An arginine near the start of the chain projected from the helical surface examined here, directly beside a glutamate. The target was a DUF1722 domain-containing protein from Streptococcus iniae, possibly a single domain of it, and the binder was a nanobody. All structures and outcomes were model predictions, and experiments might show otherwise.

Target sequence: MIEKREKLLSEKLWAEYKYEVLSKCPRTYLQIREYLKNDFVEVAQVQFLISKAQELEENPFYVINASEHMWGYFKKVATNDEKEAFFALLEAYKKKEVNKQHIIQAFQKLLGKYPNAYLQNSSLLKISNDSLYQNLN

Starting nanobody: QVQLQESGGGLVQAGGSLRLSCAASGTNFRIEYMGWYRQAPGKERELVAGIDSDGGTGYADSVKSRFTISRDNAKNTVYLQMNSLKPEDTAVYYCAALIKSGSRKLYWGQGTQVTVSS

Co-folded model of the target and the binder:
């Protein structure tokens, strides 16, 4: 019973943080996915690995990769204009003309038009004004 | 912001009992799961017992039938009743809670020492 509950909670926690982790460290992303294949897992271990990834400095290549994965949820519903604008935003981010918060805001706008419960619960897309303030300093 | 506060540890003779408490405080939070972990010197931390939001409980084999986890939702407090204590139960005991306050996060208590003498 405790093993089944720990696995359920670990998977719930992971689903919420997976894109944030992917944006920080693809190695840690794969490590958590591999860990969760075990029958016995602990939510504390998943939280520990998430926290380790969160401590890492922003890497633009990882942010772009995570953004492309999340774009997949809009691929069949977004207009061509929305697609062109989104990928132009990723290019602007790559050139340091915009920051990560601009990408997050683009996803929030898309979610307002095309709701998706899984992405709406994603920690990466819930970054607060405090995070935006820190990024602009 | 959520804080966990543990109490109830101490020194007890083998065969004795202790009751640990872990109280959660803060605003606008929902506790989805609370667990007790322990770590003895030179050993890895291990999960001892857990209780979820619907009252489902689980125990490690080493403490099954001797330890009982319970909760008081009105007080946001989880208890670990430890009976028939053995020297092998000597450890620092930590509570942890998976709490949703916007995002979901695991919070840890400070730890409380349990020492079982023969």
């Amino acid at each position: 019973m405790i093993e089944k509950r720990e696995k359920l909670l670990s998977e719930k926690l992971w689903a919420e943080y997976k894109y944030e982790v992917l944006s920080k460290c693809p190695r840690t992303y794969l490590q958590i996915r591999e860990y969760l294949k075990n029958d016995f897992v602990e939510v504390a271990q998943v939280q520990f690995l998430i926290s380790k990834a969160q401590e890492l400095e922003e890497n633009p290549f990882y942010v772009i990769n995570a953004s492309e994965h999340m774009w997949g949820y809009f691929k069949k519903v977004a207009t061509n204009d929305e697609k062109e604008a989104f990928f132009a935003l990723l290019e602007a981010y790559k050139k340091k003309e915009v920051n990560k918060q601009h990408i997050i805001q683009a996803f929030q706008k898309l979610l307002g038009k095309y709701p998706n419960a899984y992405l709406q619960n994603s920690s990466l897309l819930k970054i607060s004004n405090d995070s935006l303030y820190q990024n602009l300093n | 912001q959520v804080q966990l506060q543990e109490s109830g540890g101490g020194l007890v003779q083998a065969g004795g009992s202790l009751r640990l408490s872990c109280a959660a405080s803060g605003t606008n939070f929902r506790i989805e799961y609370m667990g007790w972990y322990r770590q003895a010197p030179g050993k890895e931390r291990e999960l001892v017992a857990g209780i979820d939001s619907d009252g489902g409980t689980g125990y490690a084999d080493s403490v099954k039938s001797r330890f009982t986890i319970s909760r008081d939702n009105a007080k946001n407090t989880v208890y670990l009743q430890m009976n028939s204590l053995k020297p092998e139960d000597t450890a620092v005991y930590y509570c942890a809670a998976l709490i949703k306050s916007g995002s979901r996060k695991l919070y840890w208590g400070q730890g409380t020492q349990v020492t079982v003498s023969s």

Numbering was sequential along each chain and followed no antibody scheme. In the starting model, the binder's CDR1 met target E6, L9 and K12, and CDR2 met R5. CDR3 reached L13, E16, Y17, V43 and Q47, while framework residues covered I2 and A44. Each variant was made from the best design so far, termed the reference, and compared with it.

## S103V

Against the starting design, S103V won on predicted affinity. In CDR3, the serine had formed a hydrogen bond with target E16, whereas valine packed against target Y17, S123 and K126. An aromatic ring and the hydrocarbon stem of a lysine both offer nonpolar surface, and covering them probably outweighed the lost bond. This variant became the reference.

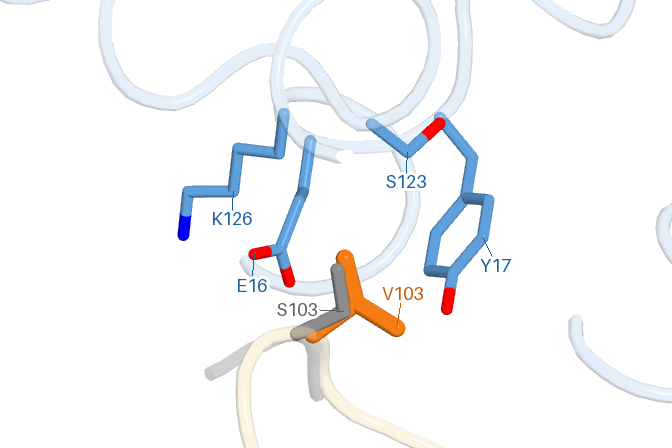
S103V beside target E16, Y17, S123 and K126, with the old side chain in gray, the new one in orange and target residues in blue. Here and below, any dashes link polar atoms that lie close in one sampled model; a bond that most other predictions lack is treated as absent in the text.

## G102Y+R104W

Predicted affinity after G102Y+R104W stood far below that of the reference. Binder G102 had bonded to target K126 through its backbone, and R104 had made backbone hydrogen bonds to E16 and Y17 and a salt bridge with E16. The variant could not be placed reliably. Two large rings may have crowded the loop, but neither could be blamed individually.

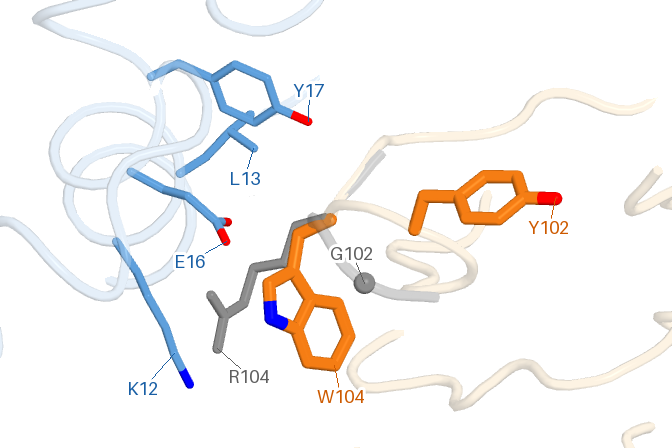
G102Y+R104W laid onto the earlier pose, near target K12, L13, E16 and Y17.

## Y33R

With Y33R, computed affinity was greatly diminished. The CDR1 tyrosine had rested against target R5 and L9 and formed a hydrogen bond with E6. No dependable binding arrangement emerged with arginine. Although it could in principle pair with E6, it may have brought uncompensated positive charge too near R5.

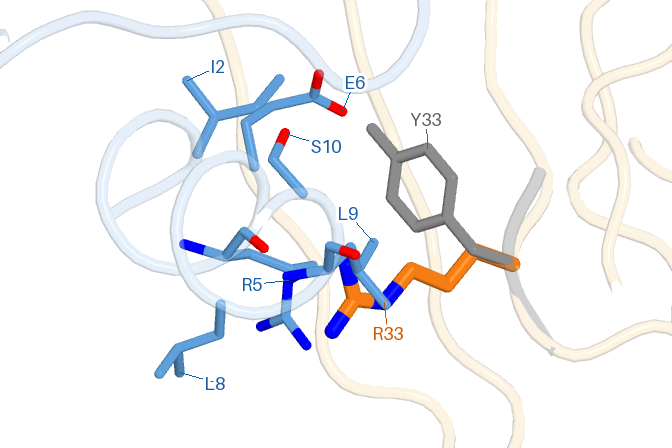
Y33R laid onto the earlier pose, among target I2, R5, E6, L8, L9 and S10.

## Y33V

The Y33V variant showed sharply reduced predicted binding. The nanobody adopted a different pose, with valine against target L132 and L136. Being short and nonpolar, valine presumably could not maintain the tyrosine's contacts with R5, E6 and L9.

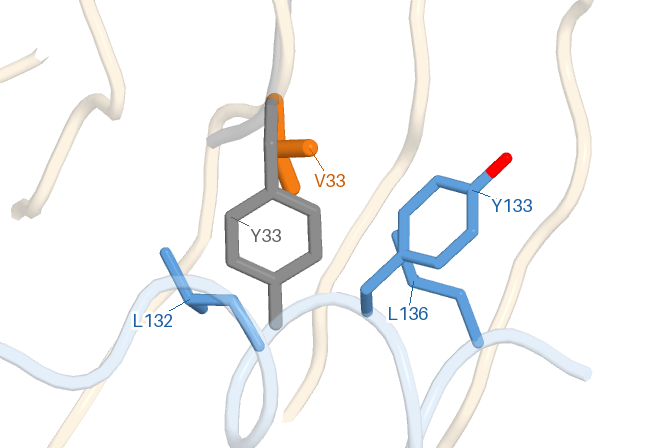
Y33V near target L132, Y133 and L136, with the old binder laid onto the new pose.

## R104K

Introducing R104K greatly lowered predicted affinity and left the binder's position uncertain. Lysine kept the charge with which arginine had paired with target E16, so charge alone was evidently insufficient. Both side chains could be repelled by the nearby target K12, and the contacts did not explain so large a difference.

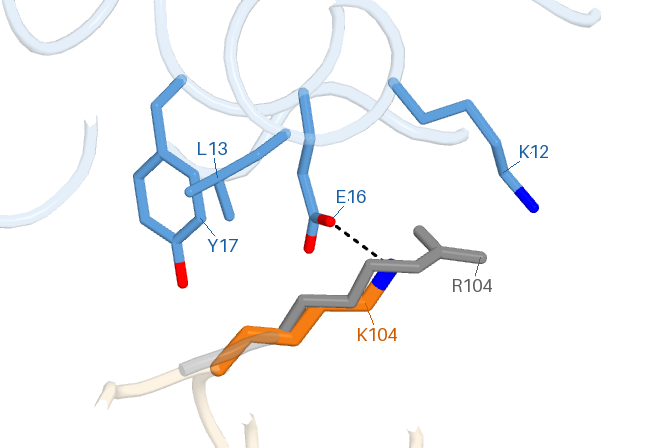
R104K with target K12, L13, E16 and Y17.

## L106Q

When modelled with the target, L106Q appeared to be a much weaker binder. The CDR3 leucine had packed against target A44 and Q47, with its backbone bonded to Q47. Glutamine yielded no trustworthy pose, perhaps because its polar amide was a poor cover for this partly nonpolar patch.

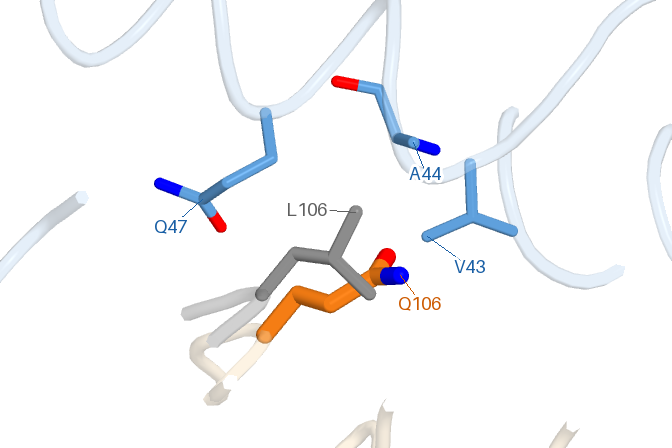
L106Q with target V43, A44 and Q47.

## D52G

Against the reference, D52G won on predicted affinity. The CDR2 aspartate had packed against target R5 and formed a salt bridge with it, while glycine made almost no contact. However, binder D54 took over the salt bridge, and Y33 gained packing against target E6. Removing the side chain may have let the loop settle more favorably while R5 kept an acidic partner. The substitution was carried forward.

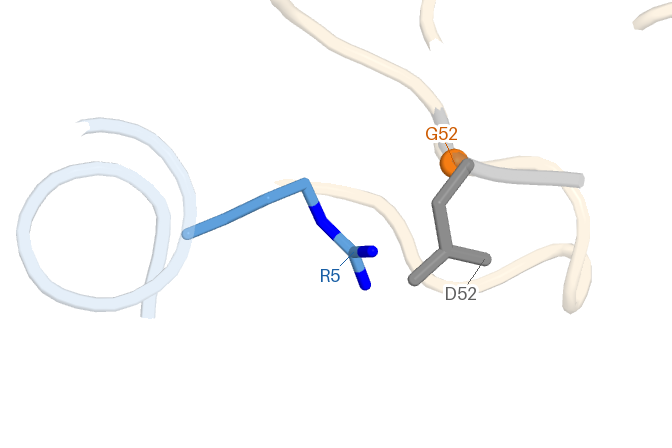
D52G beside target R5.

## R104T

Predicted affinity after R104T stood above that of the reference. Threonine kept the backbone bonds to target E16 and Y17, replaced the E16 salt bridge with a hydrogen bond, and packed against L13. It also removed a positive charge from beside target K12. A compact polar residue thus seemed to suit this site, even though binder Y33 lost its packing against E6. R104T joined the reference.

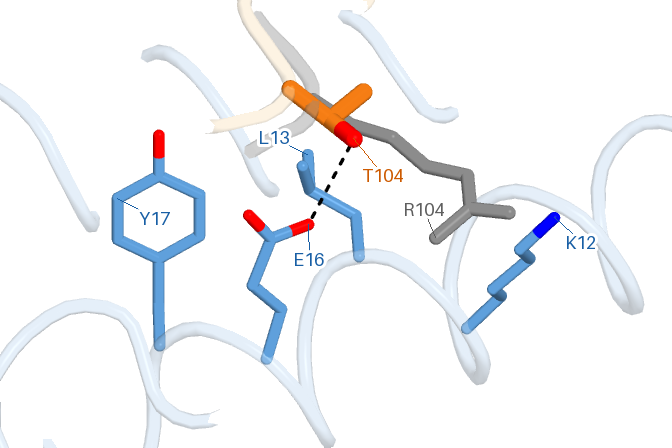
R104T with target K12, L13, E16 and Y17.

## Y33R+G50D

With Y33R+G50D, computed affinity improved. Binder R33 formed a salt bridge with target E6, where tyrosine had made a hydrogen bond, and still packed against L9. In CDR2, G50 had only grazed target I2, but D50 packed against I2 and R5 and took over the R5 salt bridge from D54, despite lying near the like-charged E6. The backbone of binder G56 also gained a bond to R5.

The new residues therefore complemented the target's adjacent opposite charges. D50 may have made R33 tolerable where Y33R alone had been unfavorable, although D52G and R104T had also entered in the meantime and G50D was never tested alone. Both substitutions were kept.

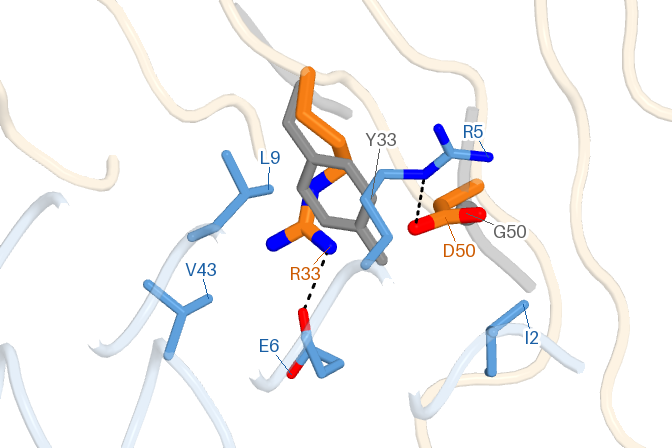
Y33R+G50D with target I2, R5, E6, L9 and V43.

## T104W

The T104W variant showed greatly diminished predicted binding. Tryptophan preserved the backbone bonds to target E16 and Y17 and packed against K12 and E16, but gave up threonine's side-chain hydrogen bond and its contact with L13. Binder R45 and V103 gained contacts, while E32 lost its salt bridge with target K12 and L98 lost touch with target V43. The rigid, bulky ring probably disturbed the surrounding fit.

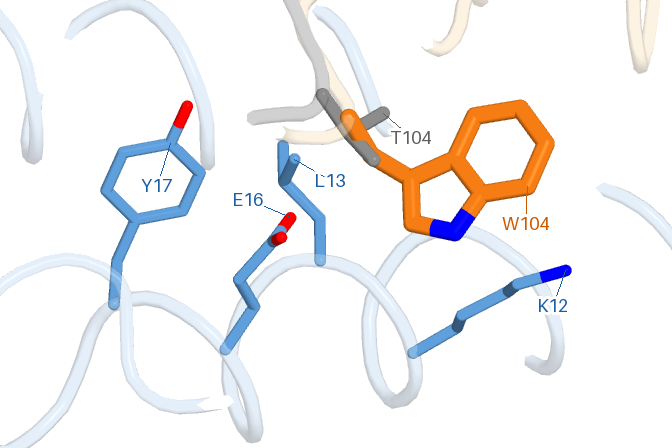
T104W with target K12, L13, E16 and Y17.

## E32Q

Introducing E32Q left predicted affinity about the same. The CDR1 glutamate had formed a salt bridge with target K12, which the neutral glutamine scarcely reached. That pairing apparently contributed little, as is common for salt bridges exposed to water. The reference kept E32.

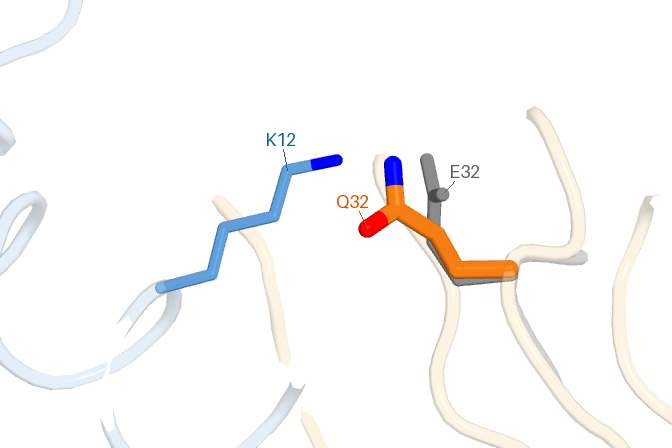
E32Q beside target K12.

## L98F+V103L

In the modelled complex, L98F+V103L appeared to bind far more weakly. In CDR3, F98 added target K12 and L13 to the leucine's contacts with L9 and V43. L103 added target E16 and I127 to the valine's contacts with S123 and K126, while binder K100 lost a hydrogen bond to target N121. The extra bulk may have strained the loop despite the wider contact, but the two effects could not be separated. Neither substitution was kept.

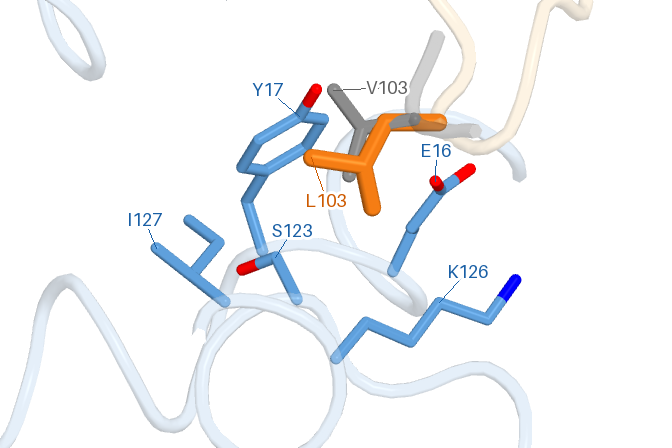
V103L, from the L98F+V103L variant, with target E16, Y17, S123, K126 and I127.

## R33D

Against the reference, R33D lost on predicted affinity. Aspartate still packed against target L9, but the salt bridge with E6 gave way to an encounter between negative charges. Repulsion was the likely cause, in keeping with the favorable contacts that both tyrosine and arginine had made with E6.

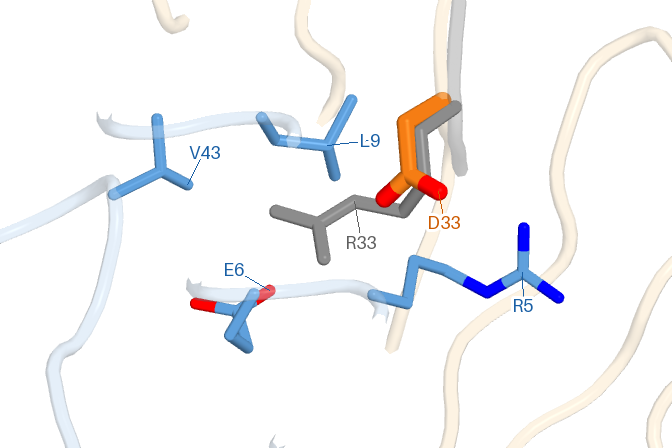
R33D with target R5, E6, L9 and V43.

## V103E

Predicted affinity after V103E stood below that of the reference. Glutamate packed against target Y17 and S123, but lost the valine's contact with K126 and lay close to the like-charged E20. A small nonpolar side chain seemed better suited to this spot than an acid.

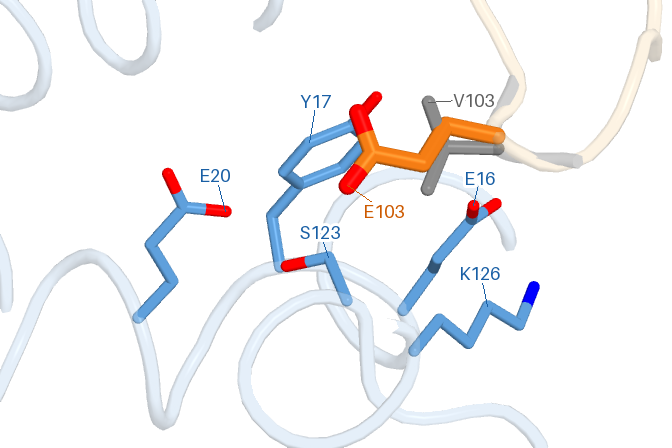
V103E with target E16, Y17, E20, S123 and K126.

## G58N

With G58N, computed affinity was greatly diminished. The CDR2 glycine had only brushed target I2 and R5, whereas asparagine packed against M1 and I2 and formed a hydrogen bond with the M1 backbone. These added contacts did not account for the loss, though the position may have needed glycine's small size or flexibility.

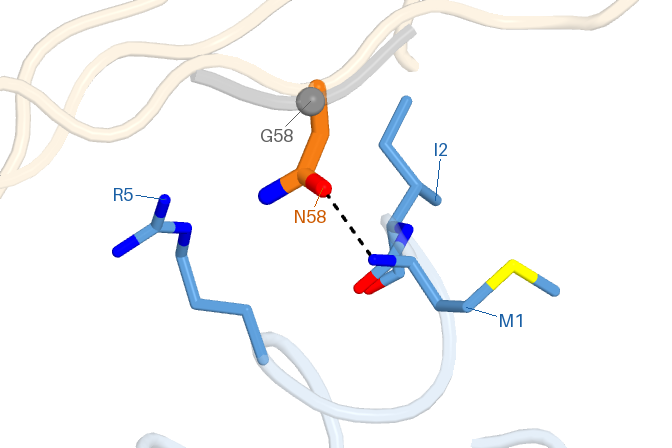
G58N with target M1, I2 and R5.

## What the predictions favored

The best design overall combined Y33R+G50D+D52G+S103V+R104T. Its predicted affinity was far above that of the starting nanobody, and its interface was modelled with confidence.

Final nanobody: QVQLQESGGGLVQAGGSLRLSCAASGTNFRIERMGWYRQAPGKERELVADIGSDGGTGYADSVKSRFTISRDNAKNTVYLQMNSLKPEDTAVYYCAALIKSGVTKLYWGQGTQVTVSS

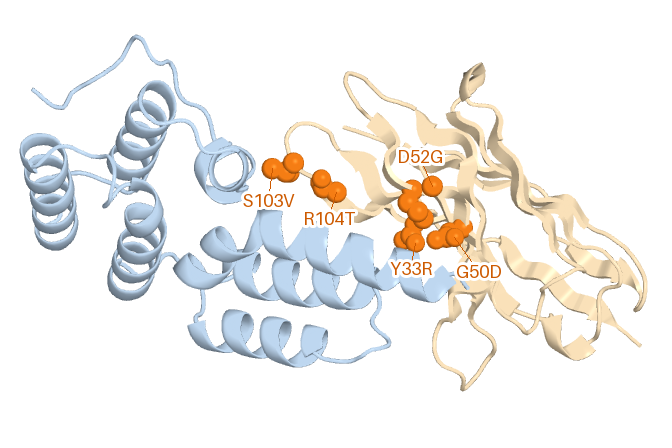
The final complex, with the target in pale blue, the binder in pale orange and side chains that differ from the start as orange spheres.

At target R5 and E6, the predictions favored complementary charges introduced together: an acid at binder position 50 and arginine at 33, with glycine at 52. In CDR3 they favored a small nonpolar residue at 103, against target S123 and K126, and threonine at 104, packing against L13 and bonding to E16 beside the backbone bonds to E16 and Y17. Leucines at binder 98 and 106 covered target L9, V43, A44 and Q47, supported by framework L47 against I2 and E6 and W108 against A44. The charge at binder 32 appeared dispensable.

The predictions disfavored acids at binder 33 and 103, valine at 33, lysine or tryptophan at 104, glutamine at 106, asparagine at 58, and enlarging 98 and 103 together. Overall, they favored matched charges and compact side chains over added bulk, even where that bulk touched more of the target.